# Substitutions in a minibinder against an Actinoplanes Panacea domain protein

The target, an antitoxin SocA-like Panacea domain-containing protein from an unclassified Actinoplanes: MTFRNTYVAPMTTSASSVITAINTRRPGLKPAKQHMLMFFMQGHHLAWRDRALFDEPMHATERAVEIDASADSAEPQITDEAALNTIGYVIARYSALSPADLRTLIQASQPWQTATKPGSESRIEWAHLRDWFQRPDETDDPDDERPNRAEVAAAEAYLTSRARKLAAV

The starting design, a 74-residue minibinder: SDEDERRRRYFLRQLYDALQLREALDKEAADGDDDDEDEEGGSRAERIARLRAFATQMIAFLESYLLRERRERQ

Backbone model:
């Protein structure tokens, strides 16, 4: 008799579990703002992990987005470190913005604009959301308007300059 | 690992975007024209200031994360 020396970590979670995690960290947010934060959580997670944080549909609405989340209270706590990192990152960066500011950022995004076109079901497609946040790496095509390699190199140069300034103290 | 490299490249791109956003907002503020969409959400100048503060906070957070990760990699 051997113990299974591995543990099973959930790789996906639910929109209800994410809402619970938001409420734990920022109590009192209204549902509309929670859903706008979840737009960024899903987009960043898709870009970082190439998989959805939650599978429930997200729709473009007049105000910004709405997520079809279950009201069940028996959702397990999120233990996946990648999911927790995404949630923490988005809350730390976006939660201080007003709902109007969040709406502005969401409405400027291609996945939201595509979902609002006539003939659409208003559904924000995960593939469009991933591409918007990820900026997929392109080849070394000289006709590429903004190659990701150049963007990464510029950010590295900035970090190197910052590190030298901080070390000189 | 390949996953660590992908994550690092992704966050570097986020840092690049935040730097570009701040630069673009600085250019908009220097324009000085306040068209004022004062229905709600505040003036154009107030929105620019809030979004610039957002970009600044994102830059600071990404700097801290990426510099710590660089030290751990050597």
């Amino acid at each position: 008799m051997t113990f299974r020396n591995t543990y099973v970590a959930p790789m996906t979670t639910s929109a209800s579990s994410v809402i619970t995690a938001i409420n734990t960290r920022r109590p009192g947010l209204k549902p509309a703002k929670q859903h706008m934060l979840m737009f960024f959580m899903q987009g960043h997670h898709l870009a970082w992990r190439d998989r959805a944080l939650f599978d429930e549909p997200m729709h473009a609405t007049e105000r910004a987005v709405e997520i079809d989340a279950s009201a069940d209270s028996a959702e397990p706590q999120i233990t996946d470190e990648a999911a927790l990192n995404t949630i923490g990152y988005v809350i730390a960066r976006y939660s201080a913005l007003s709902p109007a500011d969040l709406r502005t950022l969401i409405q400027a995004s291609q996945p939201w604009q595509t979902a609002t076109k006539p003939g659409s079901e208003s559904r924000i497609e995960w593939a469009h959301l991933r591409d918007w946040f990820q900026r997929p790496d392109e080849t070394d095509d000289p006709d590429d308007e903004r190659p990701n390699r150049a963007e990464v190199a510029a950010a590295e140069a900035y970090l190197t300059s910052r590190a030298r300034k901080l070390a000189a103290v | 690992s390949d996953e660590d490299e992908r994550r690092r490249r992704y966050f570097l791109r986020q840092l690049y975007d935040a730097l570009q956003l701040r630069e673009a907002l600085d250019k908009e503020a220097a324009d000085g024209d306040d068209d004022d969409e004062d229905e709600e959400g505040g003036s154009r100048a107030e929105r620019i200031a809030r979004l610039r503060a957002f970009a600044t906070q994102m830059i600071a957070f990404l700097e801290s994360y990426l510099l710590r990760e660089r030290r751990e990699r050597q």

The binder lays two helices, joined by an acidic loop, across a mostly helical site. Its first helix meets target H44, W48 and the loop around F133, while its second meets target Y89, R93 and the patch from L97 to L105. Both touch the target helix carrying E156, Y158, L159 and R162. All structures and outcomes here are computed, not measured, and binding changes express how a structure prediction model rates each interface.

## L15->Y/D17->N

This mutant is predicted to bind far worse than the starting design. Binder L15 originally rests against target A155, Y158 and L159, where a larger, more polar tyrosine may not fit. Neutralizing binder D17 should ease repulsion from target E151, but the model cannot place the mutant reliably, so neither effect can be checked.

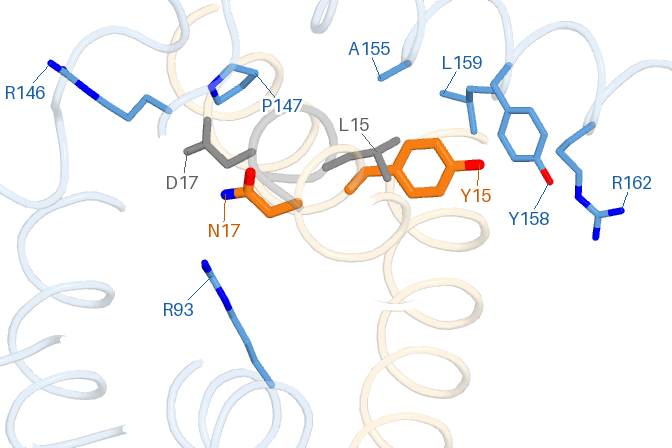
L15->Y/D17->N near target A155, Y158 and L159, with old side chains gray, new ones orange and target residues blue. Each close-up shows one of several predicted models, with close polar atoms joined by dashes; a bond that most other predictions lack is treated as absent in the text.

## R13->N/E63->W

These substitutions are expected to reduce affinity sharply, leaving the binding mode uncertain. Binder R13 only grazes the target, whereas E63 hydrogen-bonds to target Y158 and forms a salt bridge with R162. Tryptophan has no carboxylate for that job, making it the likelier cause.

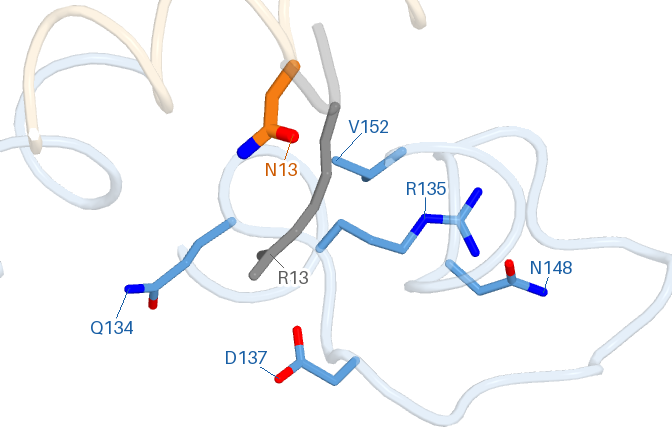
R13->N near target Q134, R135 and N148.

## R13->T/L15->R/Q57->Y/I59->L

Much worse binding is predicted, with no dependable placement. Arginine at binder position 15 brings charge into a largely nonpolar contact, and I59->L reshapes a side chain lying against target Y158. Binder R13 and Q57 make only marginal contacts beforehand.

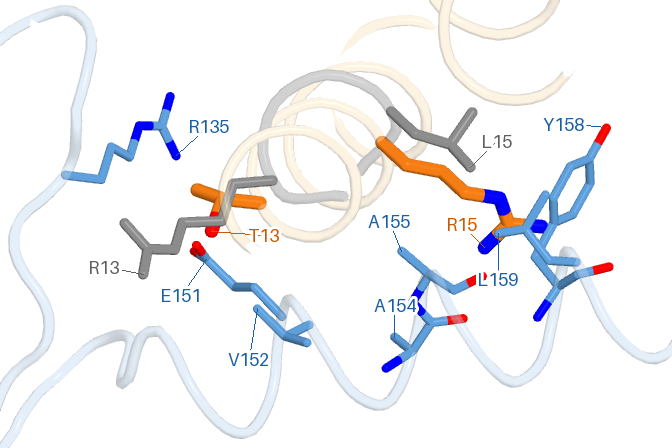
R13->T/L15->R overlaid on the earlier pose, near target A155, Y158 and L159.

## R6->K/R7->Q/G42->H/R70->M

The mutant is predicted to bind far worse, and its position is unresolved. Methionine cannot reproduce binder R70's salt bridge to target E156 or its hydrogen bond to T160, a plausible cost. Binder R7 also lies against target W48 in the starting design, while R6 and the loop residue G42 have little or no contact.

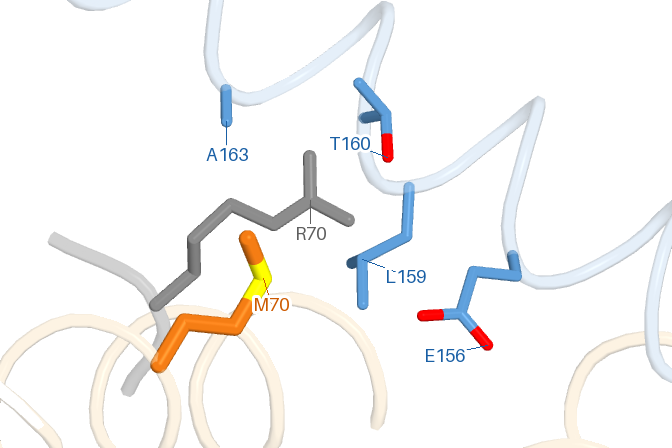
R70->M near target E156, L159 and T160.

## F11->Y/E40->D

This pair is expected to enhance affinity. Binder E40 has no lasting contact, but the shorter D40 forms salt bridges with target R63 and R103. Meanwhile, Y11 only brushes target W48, where F11 sat against both W48 and Y89, and binder E63 loses its packing against target Y158. The new charge pairing may outweigh these losses, though neither substitution is tested alone. The mutant becomes the best design so far.

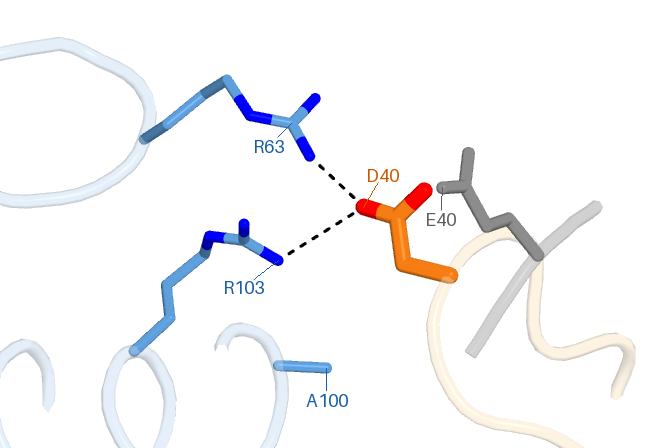
E40->D near target R63, A100 and R103.

## Y11->F/L15->M/M58->H/I59->V

Against the new best design so far, predicted affinity falls steeply and no clear arrangement emerges. Y11->F merely restores the starting residue. The other substitutions alter nonpolar contacts: binder L15 and I59 both lean on target Y158, and M58 lies along R93. Even conservative changes may loosen that fit.

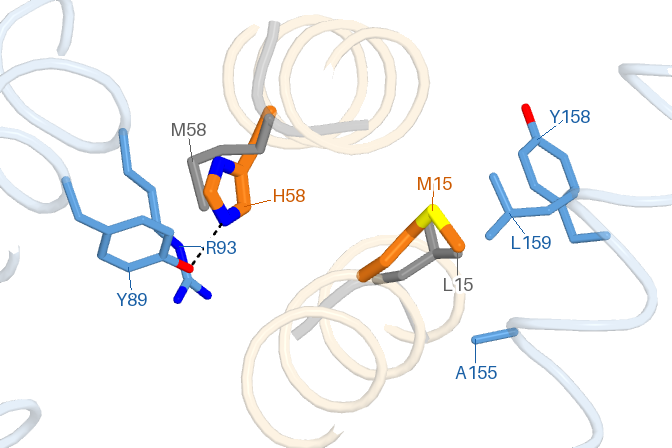
L15->M/M58->H near target R93, Y158 and L159.

## Y10->S/Y16->R/E63->Y/L66->M

This mutant is predicted to bind much worse, without a trustworthy modelled position. Serine is probably too short to replace binder Y10, which hydrogen-bonds to target H44 and touches A47 and F133. The mutant also gives up binder Y16's ring against target A154, E63's charge beside R162 and L66's branched shape against L159.

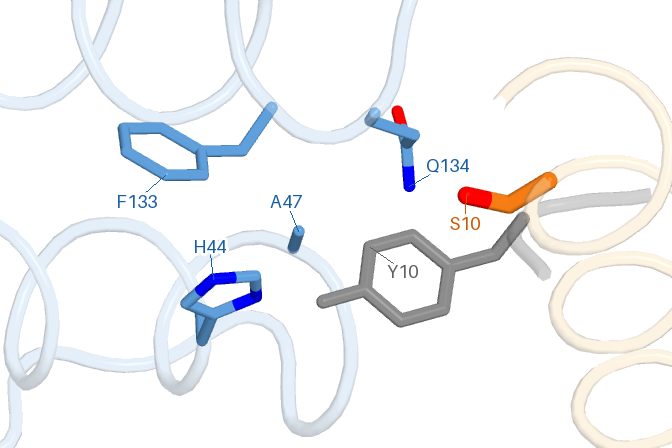
Y10->S overlaid on the earlier pose, near target H44, A47 and F133.

## Y10->T/F54->Y

A large loss of affinity is expected, and the docking is uncertain. Threonine, like serine, lacks the reach of binder Y10. Binder F54 nestles among target R93, Y94, L97 and L105, where an added hydroxyl could be buried without a partner. Either substitution could be responsible.

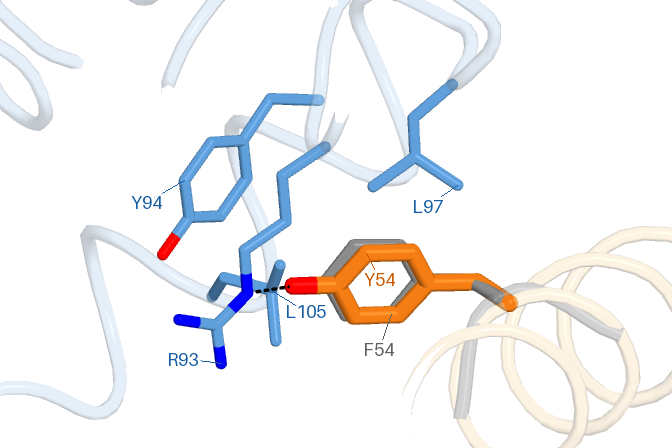
F54->Y near target R93, Y94, L97 and L105.

## M58->E/L62->Y

Predicted binding is essentially unchanged. Binder E58 replaces methionine's packing on target R93 with a salt bridge, and Y62 hydrogen-bonds to target Y89 where leucine made no regular contact. Binder Y10, L51 and E63 also gain contacts, while L15 loses target A155. Forming new bonds does not guarantee a net gain, and the pair is not carried forward.

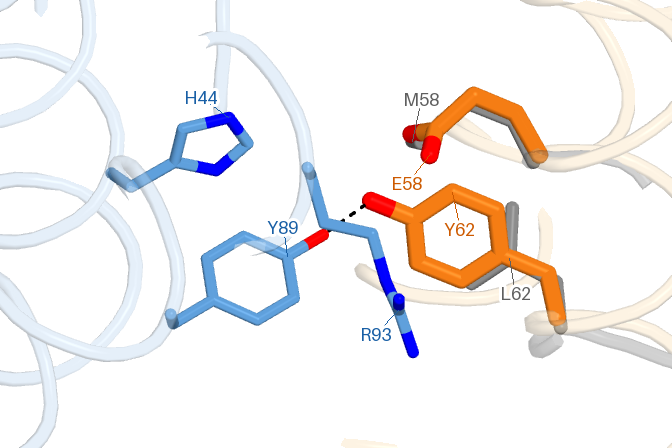
M58->E/L62->Y near target H44, Y89 and R93.

## R7->Q/Q14->R/R47->V/L62->Y

This mutant is predicted to bind better and becomes the best design so far. Binder R14 keeps glutamine's hydrogen bond to the target F133 backbone and adds packing against that residue, while Y62 again bonds to target Y89. Binder Q7 loses a faint contact with target W48, and V47 only skims the target around D101. Elsewhere, binder L51 settles against target L97 and T104, and E63 regains its packing on Y158. Closer fit along both helices may explain the gain.

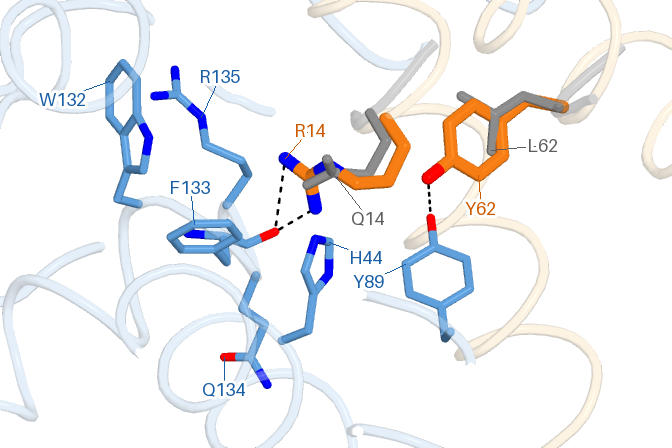
Q14->R/L62->Y near target H44, Y89 and F133.

## D4->A/M58->E

The two substitutions are expected to enhance affinity, and both are kept. Binder position 4 stays clear of the target, while E58 again pairs with target R93. Binder R13 leaves target R135 and D137 to bond to the W132 backbone and lie against Q134, and binder R14 gains contact with target H44. Since M58->E/L62->Y was neutral earlier, the salt bridge's value may depend on its surroundings, or D4->A may help indirectly, perhaps by favoring the helix.

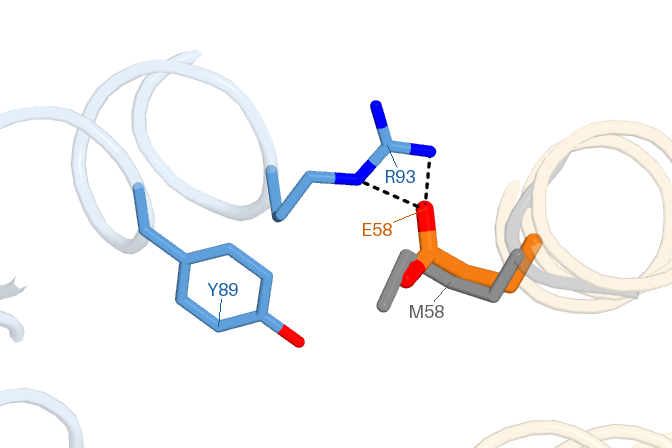
M58->E near target Y89 and R93.

## R14->E/F61->L/E63->P/R70->N

Compared with the updated best design so far, this mutant is predicted to bind far worse and cannot be placed with confidence. Proline at binder position 63 removes the link to target R162 and probably distorts the helix. Asparagine cannot replace binder R70's salt bridge to target E156, R14->E reverses a charge beside the target F133 backbone, and F61->L takes a ring away from target R93.

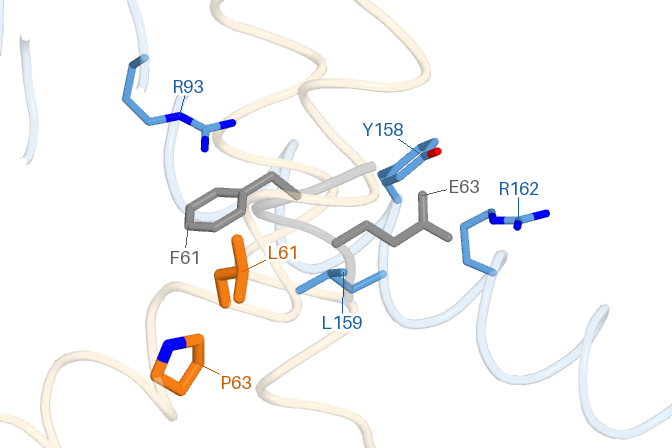
E63->P/F61->L overlaid on the earlier pose, near target R93, Y158 and R162.

## R50->E/L66->F

These substitutions are expected to reduce affinity, and they are discarded. Binder R50 hydrogen-bonds to target S98 and forms a salt bridge with D101, whereas E50 loses both and sets one negative charge beside another. Binder F66 still rests on target L159, and V47 and L67 gain contacts, so the charge reversal is the more likely explanation.

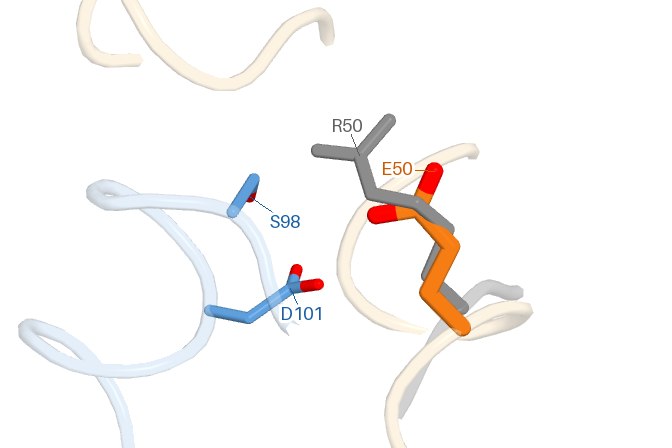
R50->E near target S98 and D101.

## R13->E/L21->F

Predicted binding drops greatly, with no reliable structure for the complex. Glutamate cannot donate binder R13's hydrogen bond to the target W132 backbone, and it may be repelled by target E151 despite the nearby R135. Phenylalanine could also crowd the spot where binder L21 meets target L105.

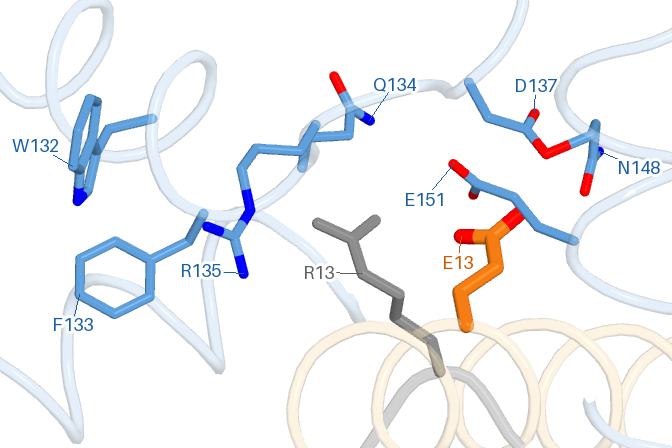
R13->E near target W132, R135 and E151.

## L51->H/Q57->W/F61->W/R70->W

Far weaker binding is predicted, and the orientation is doubtful. Histidine puts a polar ring where binder L51 fits among target L97, D101, T104 and L105. Two tryptophans add bulk near target R93, and the third removes binder R70's charge pairing with target E156. Their separate costs are unknown.

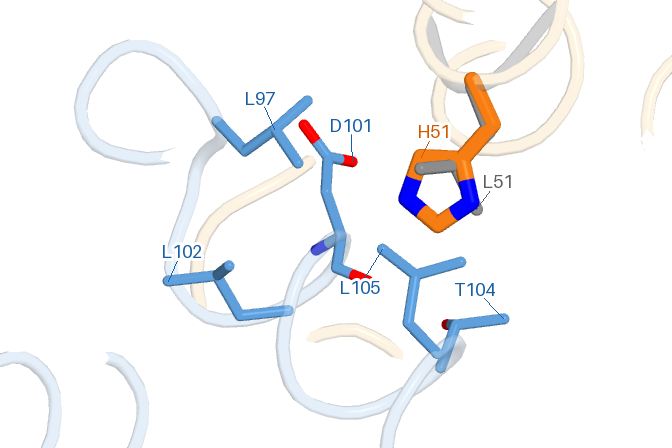
L51->H overlaid on the earlier pose, near target L97, T104 and L105.

## F54->M/F61->D

The mutant is predicted to bind much worse, and the model finds no convincing fit. Binder F54 lies against target Y94 and L97, and F61 against R93. Aspartate might in principle pair with that arginine, but the result suggests that at least one of the two rings is hard to replace.

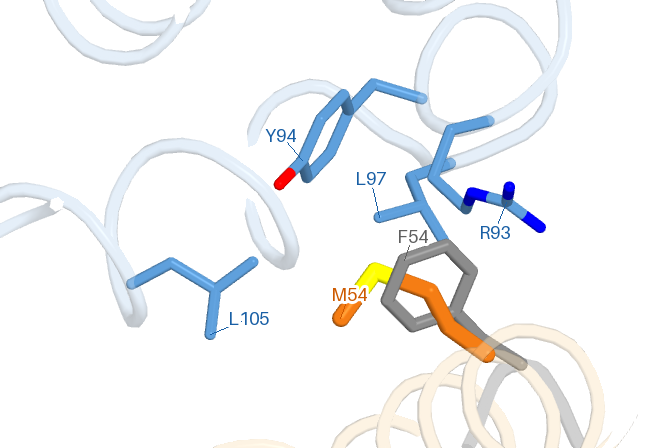
F54->M near target R93, Y94, L97 and L105.

## What the target wants from a binder

The best design overall carries D4->A/R7->Q/F11->Y/Q14->R/E40->D/R47->V/M58->E/L62->Y. It is predicted to bind far better than the starting design, with a confidently modelled interface.

Its sequence: SDEAERQRRYYLRRLYDALQLREALDKEAADGDDDDEDEDGGSRAEVIARLRAFATQEIAFYESYLLRERRERQ

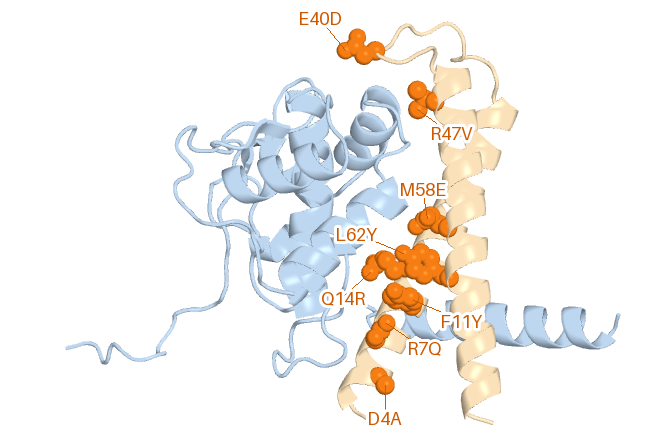
The final complex, with the target pale blue, the binder pale orange and side chains that differ from the start as orange spheres.

The predictions favor a closely fitted nonpolar core. Binder L15 meets target A155, Y158 and L159, binder L51 and F54 cover the patch around L97, and F61 lies against target R93. Tyrosines at binder positions 10 and 62 combine reach with hydrogen bonding, to target H44 and Y89 respectively.

Around this core, the predictions favor complementary charge. Acidic binder residues D40, E58 and E63 face target R103, R93 and R162, while binder R50 and R70 face target D101 and E156. Long arginines at binder positions 13 and 14 reach the target backbone at W132 and F133.

Mutants that reverse or remove these charges, shrink the aromatic side chains, or replace L15 or L51 fare poorly in the predictions. Every mutant carries several substitutions, so these preferences are inferred from combinations rather than established for any one position.